Scientist: The target is the DUF1508 domain-containing protein from Lactobacillus sp. KimC2.

Target sequence: MTTKSKYLIQVTDSENNKVYFEREEKWRLYFSSALFIAKLFDTYEEAEKTAKVVKKSVRKTSKVEITYTKEEKC

Starting nanobody, numbered sequentially: QVQLVESGGGLVQAGGSLRLSCAASGSTSGFNSMGWYRQAPGKERELVAAISNGGVPYYADSVKGRFTISRDNAKNTVYLQMNSLKPEDTAVYYCNFRLYRISGNEIRYRSYWGKGTPVTVSS

This is the structural model for those sequences.
């Protein structure tokens, strides 16, 4: 059974710790290790625009990736 | 797969308190989150609070400071302590269990939902 695909933004630091982009609010970027609150983007293009902003805000040693996500039906 | 049993809803006066419980059973092993969503008539279902099996909580701004989510991993049970209740908290509250499977650069998940427990806050 097919479910909708979305995209999220993952940031991995040099020690392989992972956080997910949650939101931008009042010029601040928020991240969480809790996957369930990661912002989901409908298209790769939308995620890519935000990922560029995220890349400017994190350390150069951090890896910013756009990751596919799918909800499966039971 | 996963079954959810909710309890603790009801009718309460504004300013009062309620405690919701939700026990999960079945295939619950793995990276997951449990939490509470609510839906008032004519509105979309919204996330109220959630907590991962690692204990990291999240709260919607509208309930922060008034609601407390906690989890007993041994019992696979999540609790929502709702204090200082307001009429705008009136809704059907749904327990959610979300099970993740992460493979490469793909994240798959399944959501399981409770039947819902009505909460009415009278003025």
């Amino acid at each position: 059974m097919t479910t909708k695909s979305k995209y999220l933004i993952q940031v991995t630091d040099s020690e392989n710790n992972k956080v997910y982009f949650e939101r931008e609010e009042k010029w601040r970027l928020y991240f969480s290790s809790a996957l369930f609150i990661a912002k989901l983007f409908d298209t790769y293009e939308e995620a890519e625009k935000t990922a560029k902003v995220v890349k400017k805000s994190v350390r150069k040693t951090s890896k910013v990736e756009i990751t596919y996500t799918k909800e499966e039906k039971c | 797969q996963v079954q959810l049993v909710e309890s603790g809803g009801g009718l309460v006066q504004a300013g009062g308190s309620l405690r919701l419980s939700c026990a999960a059973s079945g295939s619950t092993s793995g990276f997951n989150s449990m939490g509470w969503y609510r839906q008032a008539p004519g509105k979309e279902r919204e996330l109220v609070a959630a907590i991962s099996n690692g204990g990291v909580p999240y709260y919607a701004d509208s309930v922060k400071g008034r609601f407390t989510i906690s989890r007993d991993n041994a019992k696979n049970t999540v609790y929502l302590q709702m204090n200082s209740l307001k009429p705008e908290d009136t809704a059907v509250y749904y327990c959610n269990f979300r099970l993740y499977r992460i493979s490469g650069n793909e994240i798959r998940y399944r959501s399981y939902w409770g039947k819902g427990t009505p909460v009415t806050v009278s003025s």

Colleague: Every structure and effect on binding here is a computed prediction, not a measurement.

Scientist: What does I51L+Y109F do to the nanobody?

Colleague: It is predicted to strengthen binding and becomes the parent. In CDR2, either residue at 51 only grazes target F36. In CDR3, F109 lacks tyrosine's hydroxyl but keeps the backbone hydrogen bonds to target K70 and E72 and still rests against K70 and E71. These unchanged contacts don't explain the gain.

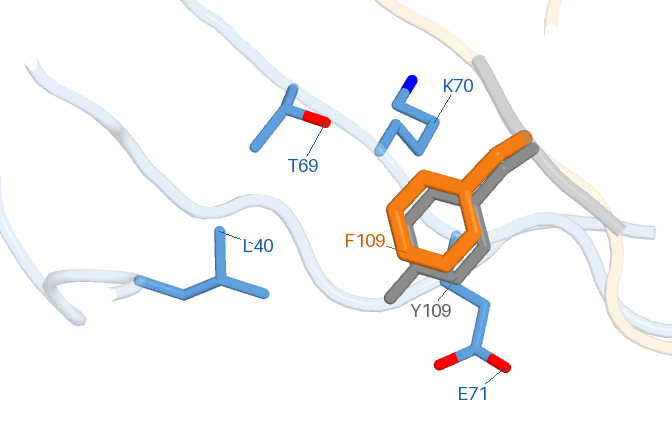
Y109F beside target K70 and E71, with the old side chain gray, the new one orange and target residues blue. In every panel, a dashed line is a polar contact in that particular model; the text follows the consensus of the predictions, so the two can differ.

Scientist: And A50L+Y58R+E106S?

Colleague: Predicted binding is much weaker, and the mutant cannot be placed reliably. In the parent, CDR2's A50 and Y58 meet target F36, Y58 also reaches I37, and CDR3's E106 lies against target Y68. Added bulk and charge may suit the hydrophobic F36 patch poorly.

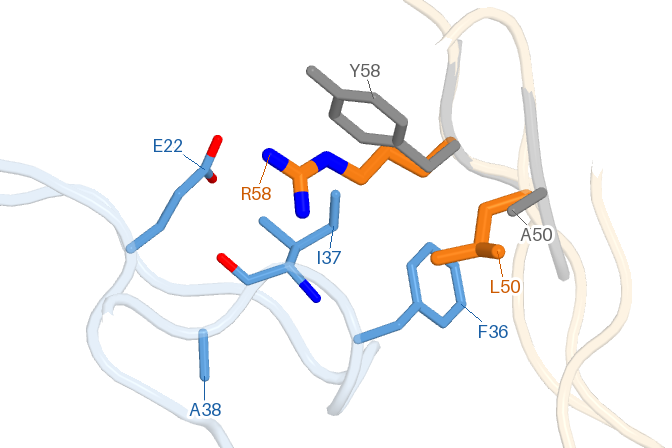
Y58R and A50L, overlaid on the parent's pose, near target F36 and I37.

Scientist: How does L51M+N105H+R108W fare?

Colleague: It is predicted to be harmful, with an uncertain binding position. The parent's L51 and N105 hardly engage the target, but R108 in CDR3 forms a salt bridge with target E72. Tryptophan cannot supply that charge, which may contribute.

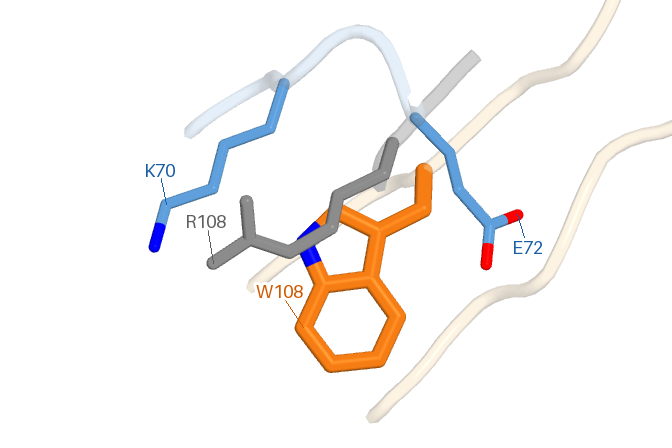
R108W beside target K70 and E72.

Scientist: What about L51S+R98Q+R108W?

Colleague: This too is predicted to weaken binding and leaves the placement unresolved. L51 and CDR3's R98 only brush target F36 in the parent. R108W is again a suspect, but both mutants containing it also alter position 51.

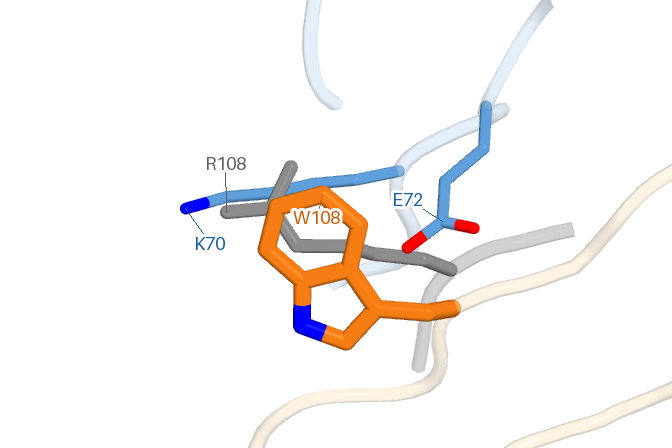
R108W in this mutant, with target K70 and E72.

Scientist: What happens with E106Y+I107Y in CDR3?

Colleague: Binding is predicted to weaken. Y106 adds contact with target K70. Y107 keeps isoleucine's backbone bonds and its contacts with target L8, L35 and T67, while reaching Y20 and T69 and hydrogen bonding to Q10. The contacts don't explain the loss; touching more need not mean fitting better.

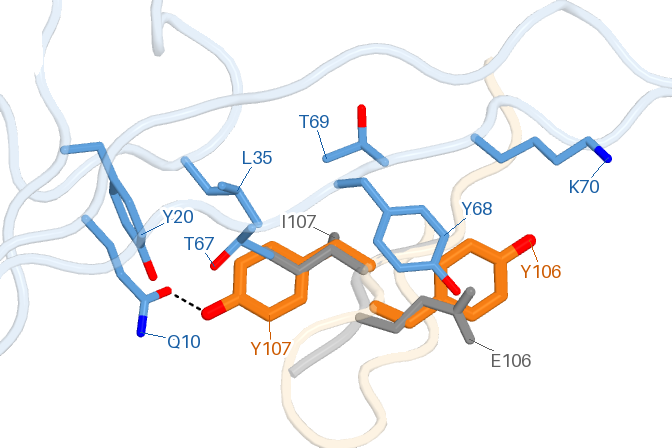
I107Y and E106Y among target Q10, Y20, L35, Y68 and K70.

Scientist: And L51V+Y100K?

Colleague: That is predicted to be very harmful, with no dependable structure for the complex. The parent's Y100, in CDR3, leans on target L35 and hydrogen bonds to the F36 backbone. A charged, flexible lysine is probably a poor replacement for that ring.

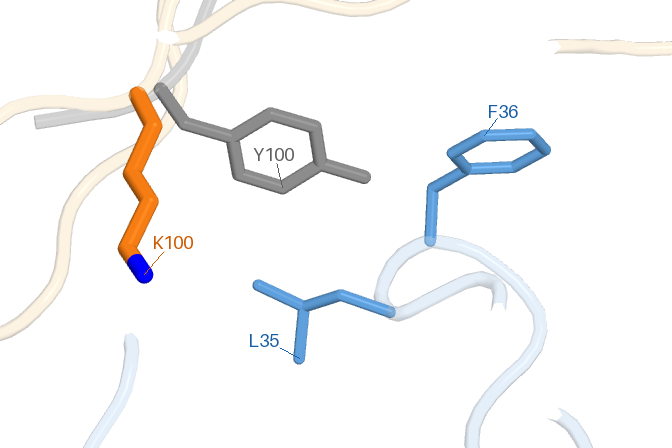
Y100K beside target L35 and F36.

Scientist: How about Y100I+R108K+F109L?

Colleague: Predicted binding drops sharply, and the new contacts are uncertain. Positive charge survives at 108, but the rings facing target L35, K70 and E71 are gone. Aliphatic side chains may not reproduce their shape, though no substitution is isolated.

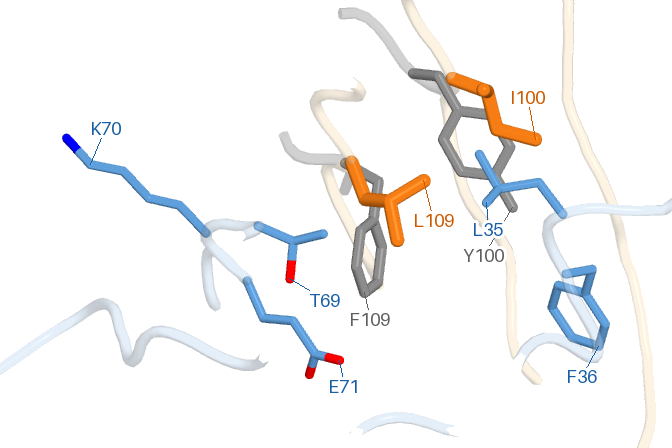
F109L and Y100I with target L35, F36, K70 and E71.

Scientist: What does F31D+R110K+S111K do?

Colleague: It is predicted to strengthen binding greatly and becomes the parent. In CDR3, S111 scarcely reaches target E71, whereas K111 lies against it and forms a salt bridge. K110 touches target E72 without arginine's salt bridge, and CDR1's position 31 still only skims target L35. In CDR2, S52 gains target F36 and V56 gains A34, while Y58 loses I37. The new charge pair and shifted packing may both help, but the credit cannot be divided.

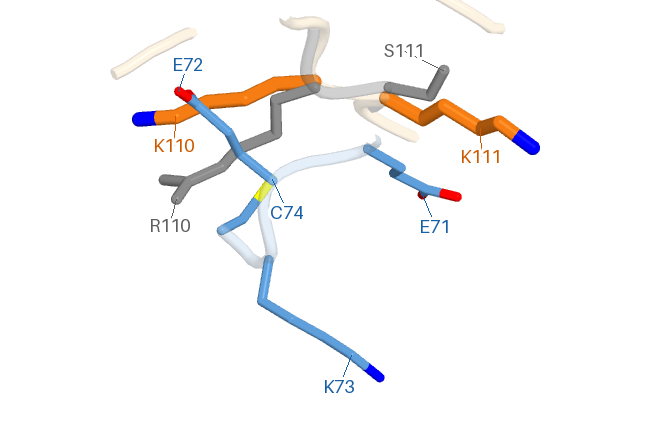
R110K and S111K beside target E71, E72 and C74.

Scientist: And L51I+F109Y+K111Y?

Colleague: The prediction is weaker binding. The two reversions keep their contacts, but Y111 loses the salt bridge and nearly all contact with target E71. K110 also leaves target E72, although R98 gains F36. Looser contact with these glutamates may matter, as may undoing the earlier favorable pair.

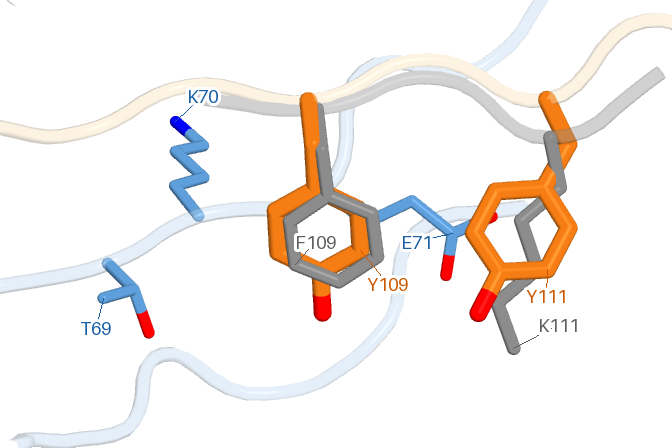
F109Y and K111Y near target K70 and E71.

Scientist: What about R98Q alone?

Colleague: It is predicted to be helpful and is carried forward, although it appeared earlier in an unfavorable combination. Both side chains only graze target F36, so the contacts offer no clear reason. K111 actually loses its salt bridge to target E71, suggesting that bridge is dispensable.

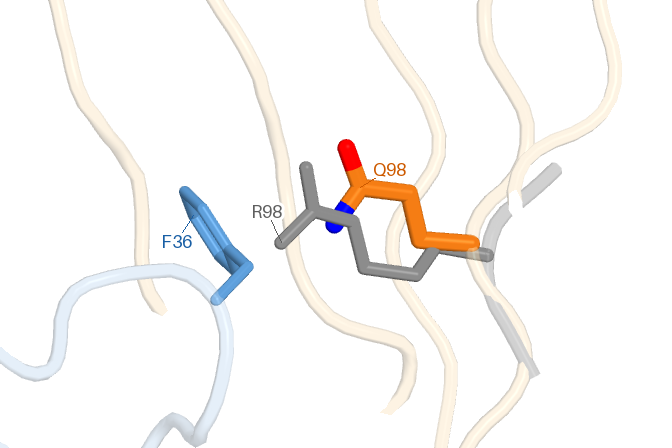
R98Q near target F36.

Scientist: How does Y100P+E106S compare?

Colleague: It is predicted to weaken binding severely, with no trustworthy placement. The parent's Y100 covers target L35 and F36, and E106 meets Y68. Proline removes the aromatic ring and restricts the backbone, possibly distorting CDR3, but serine could contribute too.

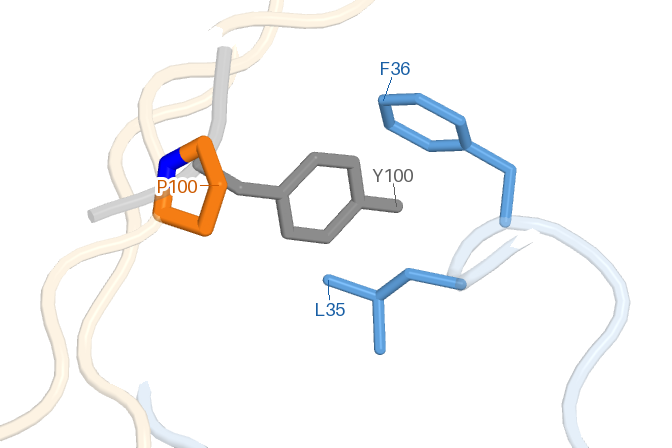
Y100P beside target L35 and F36.

Scientist: And V56G+E106V?

Colleague: A large loss of binding is predicted. V106 still meets target Y68, but G56 gives up valine's contact with A34. Binder Y100 also loses target F36, and I102 loses L35. Glycine may loosen CDR2's hold on this hydrophobic patch.

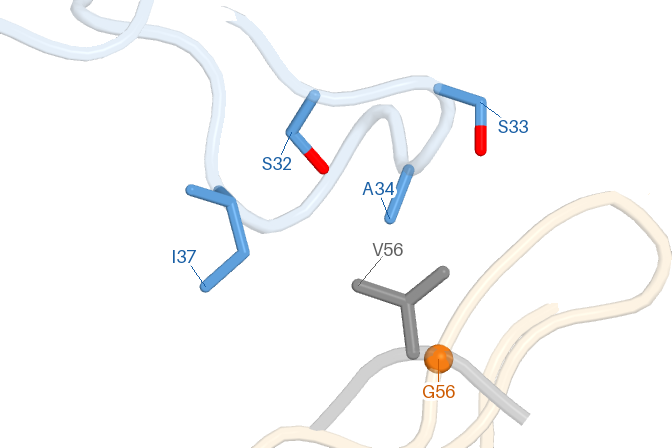
V56G near target S33, A34 and I37.

Scientist: What does L51F do by itself?

Colleague: It is predicted to be harmful. Position 51 remains at the fringe of target F36, yet binder S52 and Y100 lose F36, and V56 loses A34. Gains elsewhere, including framework L47 against target F36, apparently don't compensate. The larger ring may act indirectly by shifting CDR2.

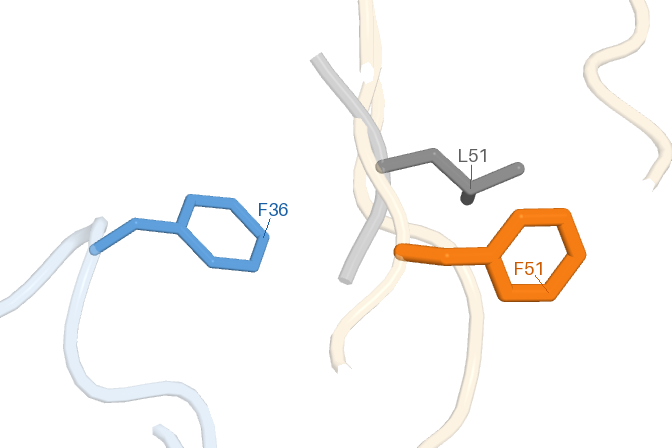
L51F near target F36.

Scientist: What about S33D+V56I+F109L?

Colleague: Modelled binding is far weaker. I56 adds contact with target S33, and L109 keeps its backbone bonds while its packing shifts from target K70 to T69. Binder D33, in CDR1, replaces serine with a charge against target F36, which may be costly. Despite some new contacts, S52 and Y100 lose that ring, and R101 loses its salt bridge to target E72.

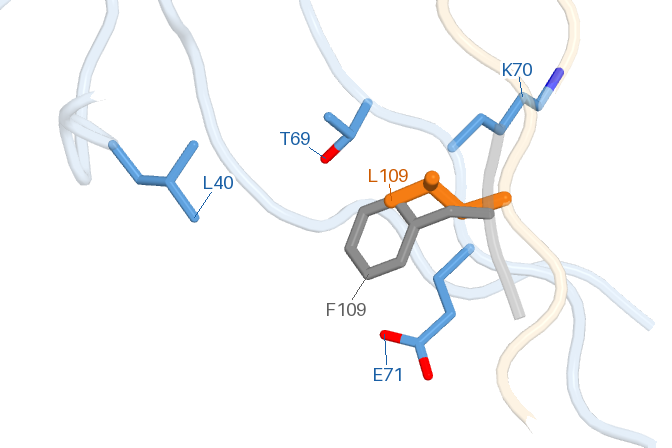
F109L beside target T69, K70 and E71.

Scientist: And R108N?

Colleague: It is predicted to weaken binding. Asparagine removes a positive charge near target K70, but replaces the salt bridge to E72 with a hydrogen bond. That attraction seems to outweigh the nearby repulsion, consistent with the R108W mutants.

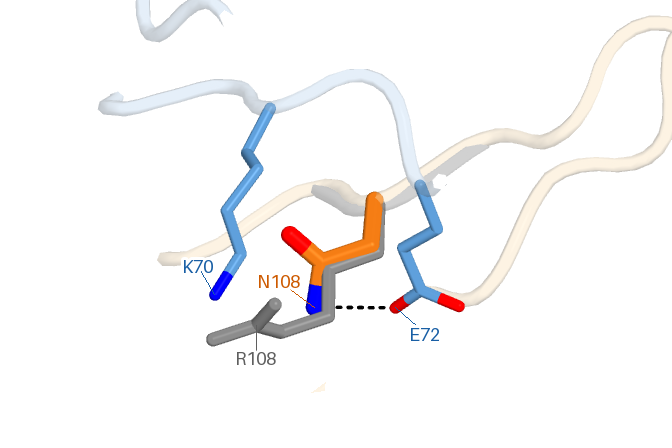
R108N beside target K70 and E72.

Scientist: How does D31M+L51V+Y58M fare?

Colleague: The combination is predicted to be harmful. M31 reaches target L35, where D31 has no stable contact, but binder I102 loses L35. V51 stays peripheral, and M58 keeps target F36 and adds I37. Methionine may match F36 less well than an aromatic ring does, though the cause is unresolved.

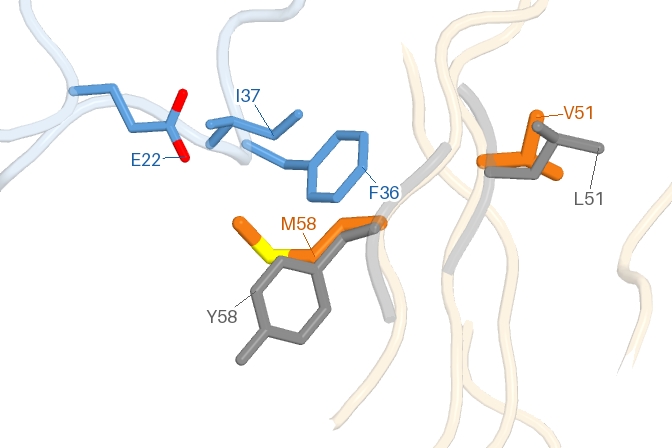
Y58M and L51V near target F36 and I37.

Scientist: And S33N+A50H+L51V?

Colleague: Predicted binding falls steeply. Binder N33 and H50 still touch target F36, but V51 and S52 lose it, while Y58, N105 and I107 gain contacts elsewhere. Larger side chains at 33 and 50 may crowd the target's ring.

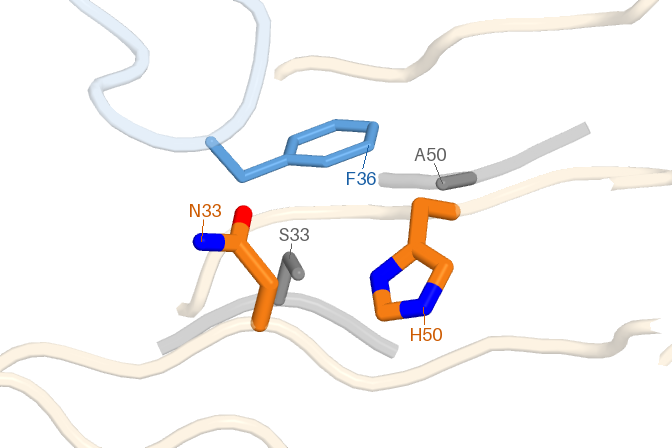
S33N and A50H around target F36.

Scientist: Which design comes out best overall?

Colleague: The one carrying F31D+I51L+R98Q+Y109F+R110K+S111K. It is predicted to bind much more strongly than the starting nanobody, with moderate confidence in the modelled interface.

Its sequence: QVQLVESGGGLVQAGGSLRLSCAASGSTSGDNSMGWYRQAPGKERELVAALSNGGVPYYADSVKGRFTISRDNAKNTVYLQMNSLKPEDTAVYYCNFQLYRISGNEIRFKKYWGKGTPVTVSS

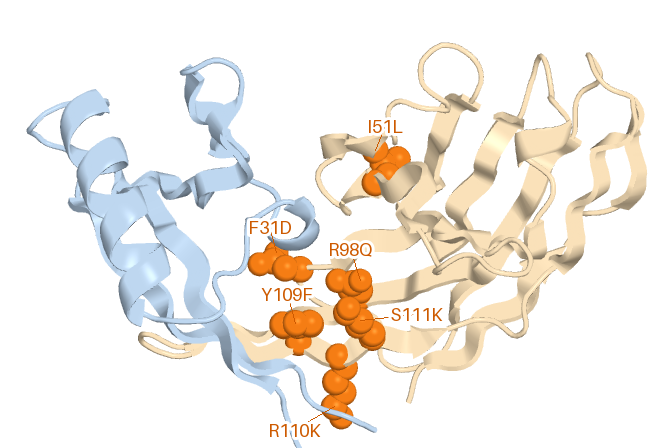
The final complex, with the target pale blue, the binder pale orange and side chains that differ from the start as orange spheres.

Scientist: So what does this target want from a binder?

Colleague: The predictions favor covering two areas. The first is the hydrophobic patch of target A34, L35 and F36. There they favor small binder residues at 33, 50 and 52, tyrosines at 58 and 100, and aliphatic V56 and I102.

The second is the target's strand from T67 to E71, plus E72. Binder I107 and F109 pair with it through backbone hydrogen bonds while supplying branched and aromatic packing. Positive side chains suit its acidic end: R101 and R108 form salt bridges with target E72, while K110 and K111 lie against E72 and E71.

At the binder's periphery, single substitutions favor glutamine over arginine at 98 and leucine over phenylalanine at 51. The predictions discourage removing the charge at 108. They also argue against bulk or charge at 33 and 50, glycine at 56, and losing the rings at 58, 100 or 109, though those warnings rest on combined substitutions.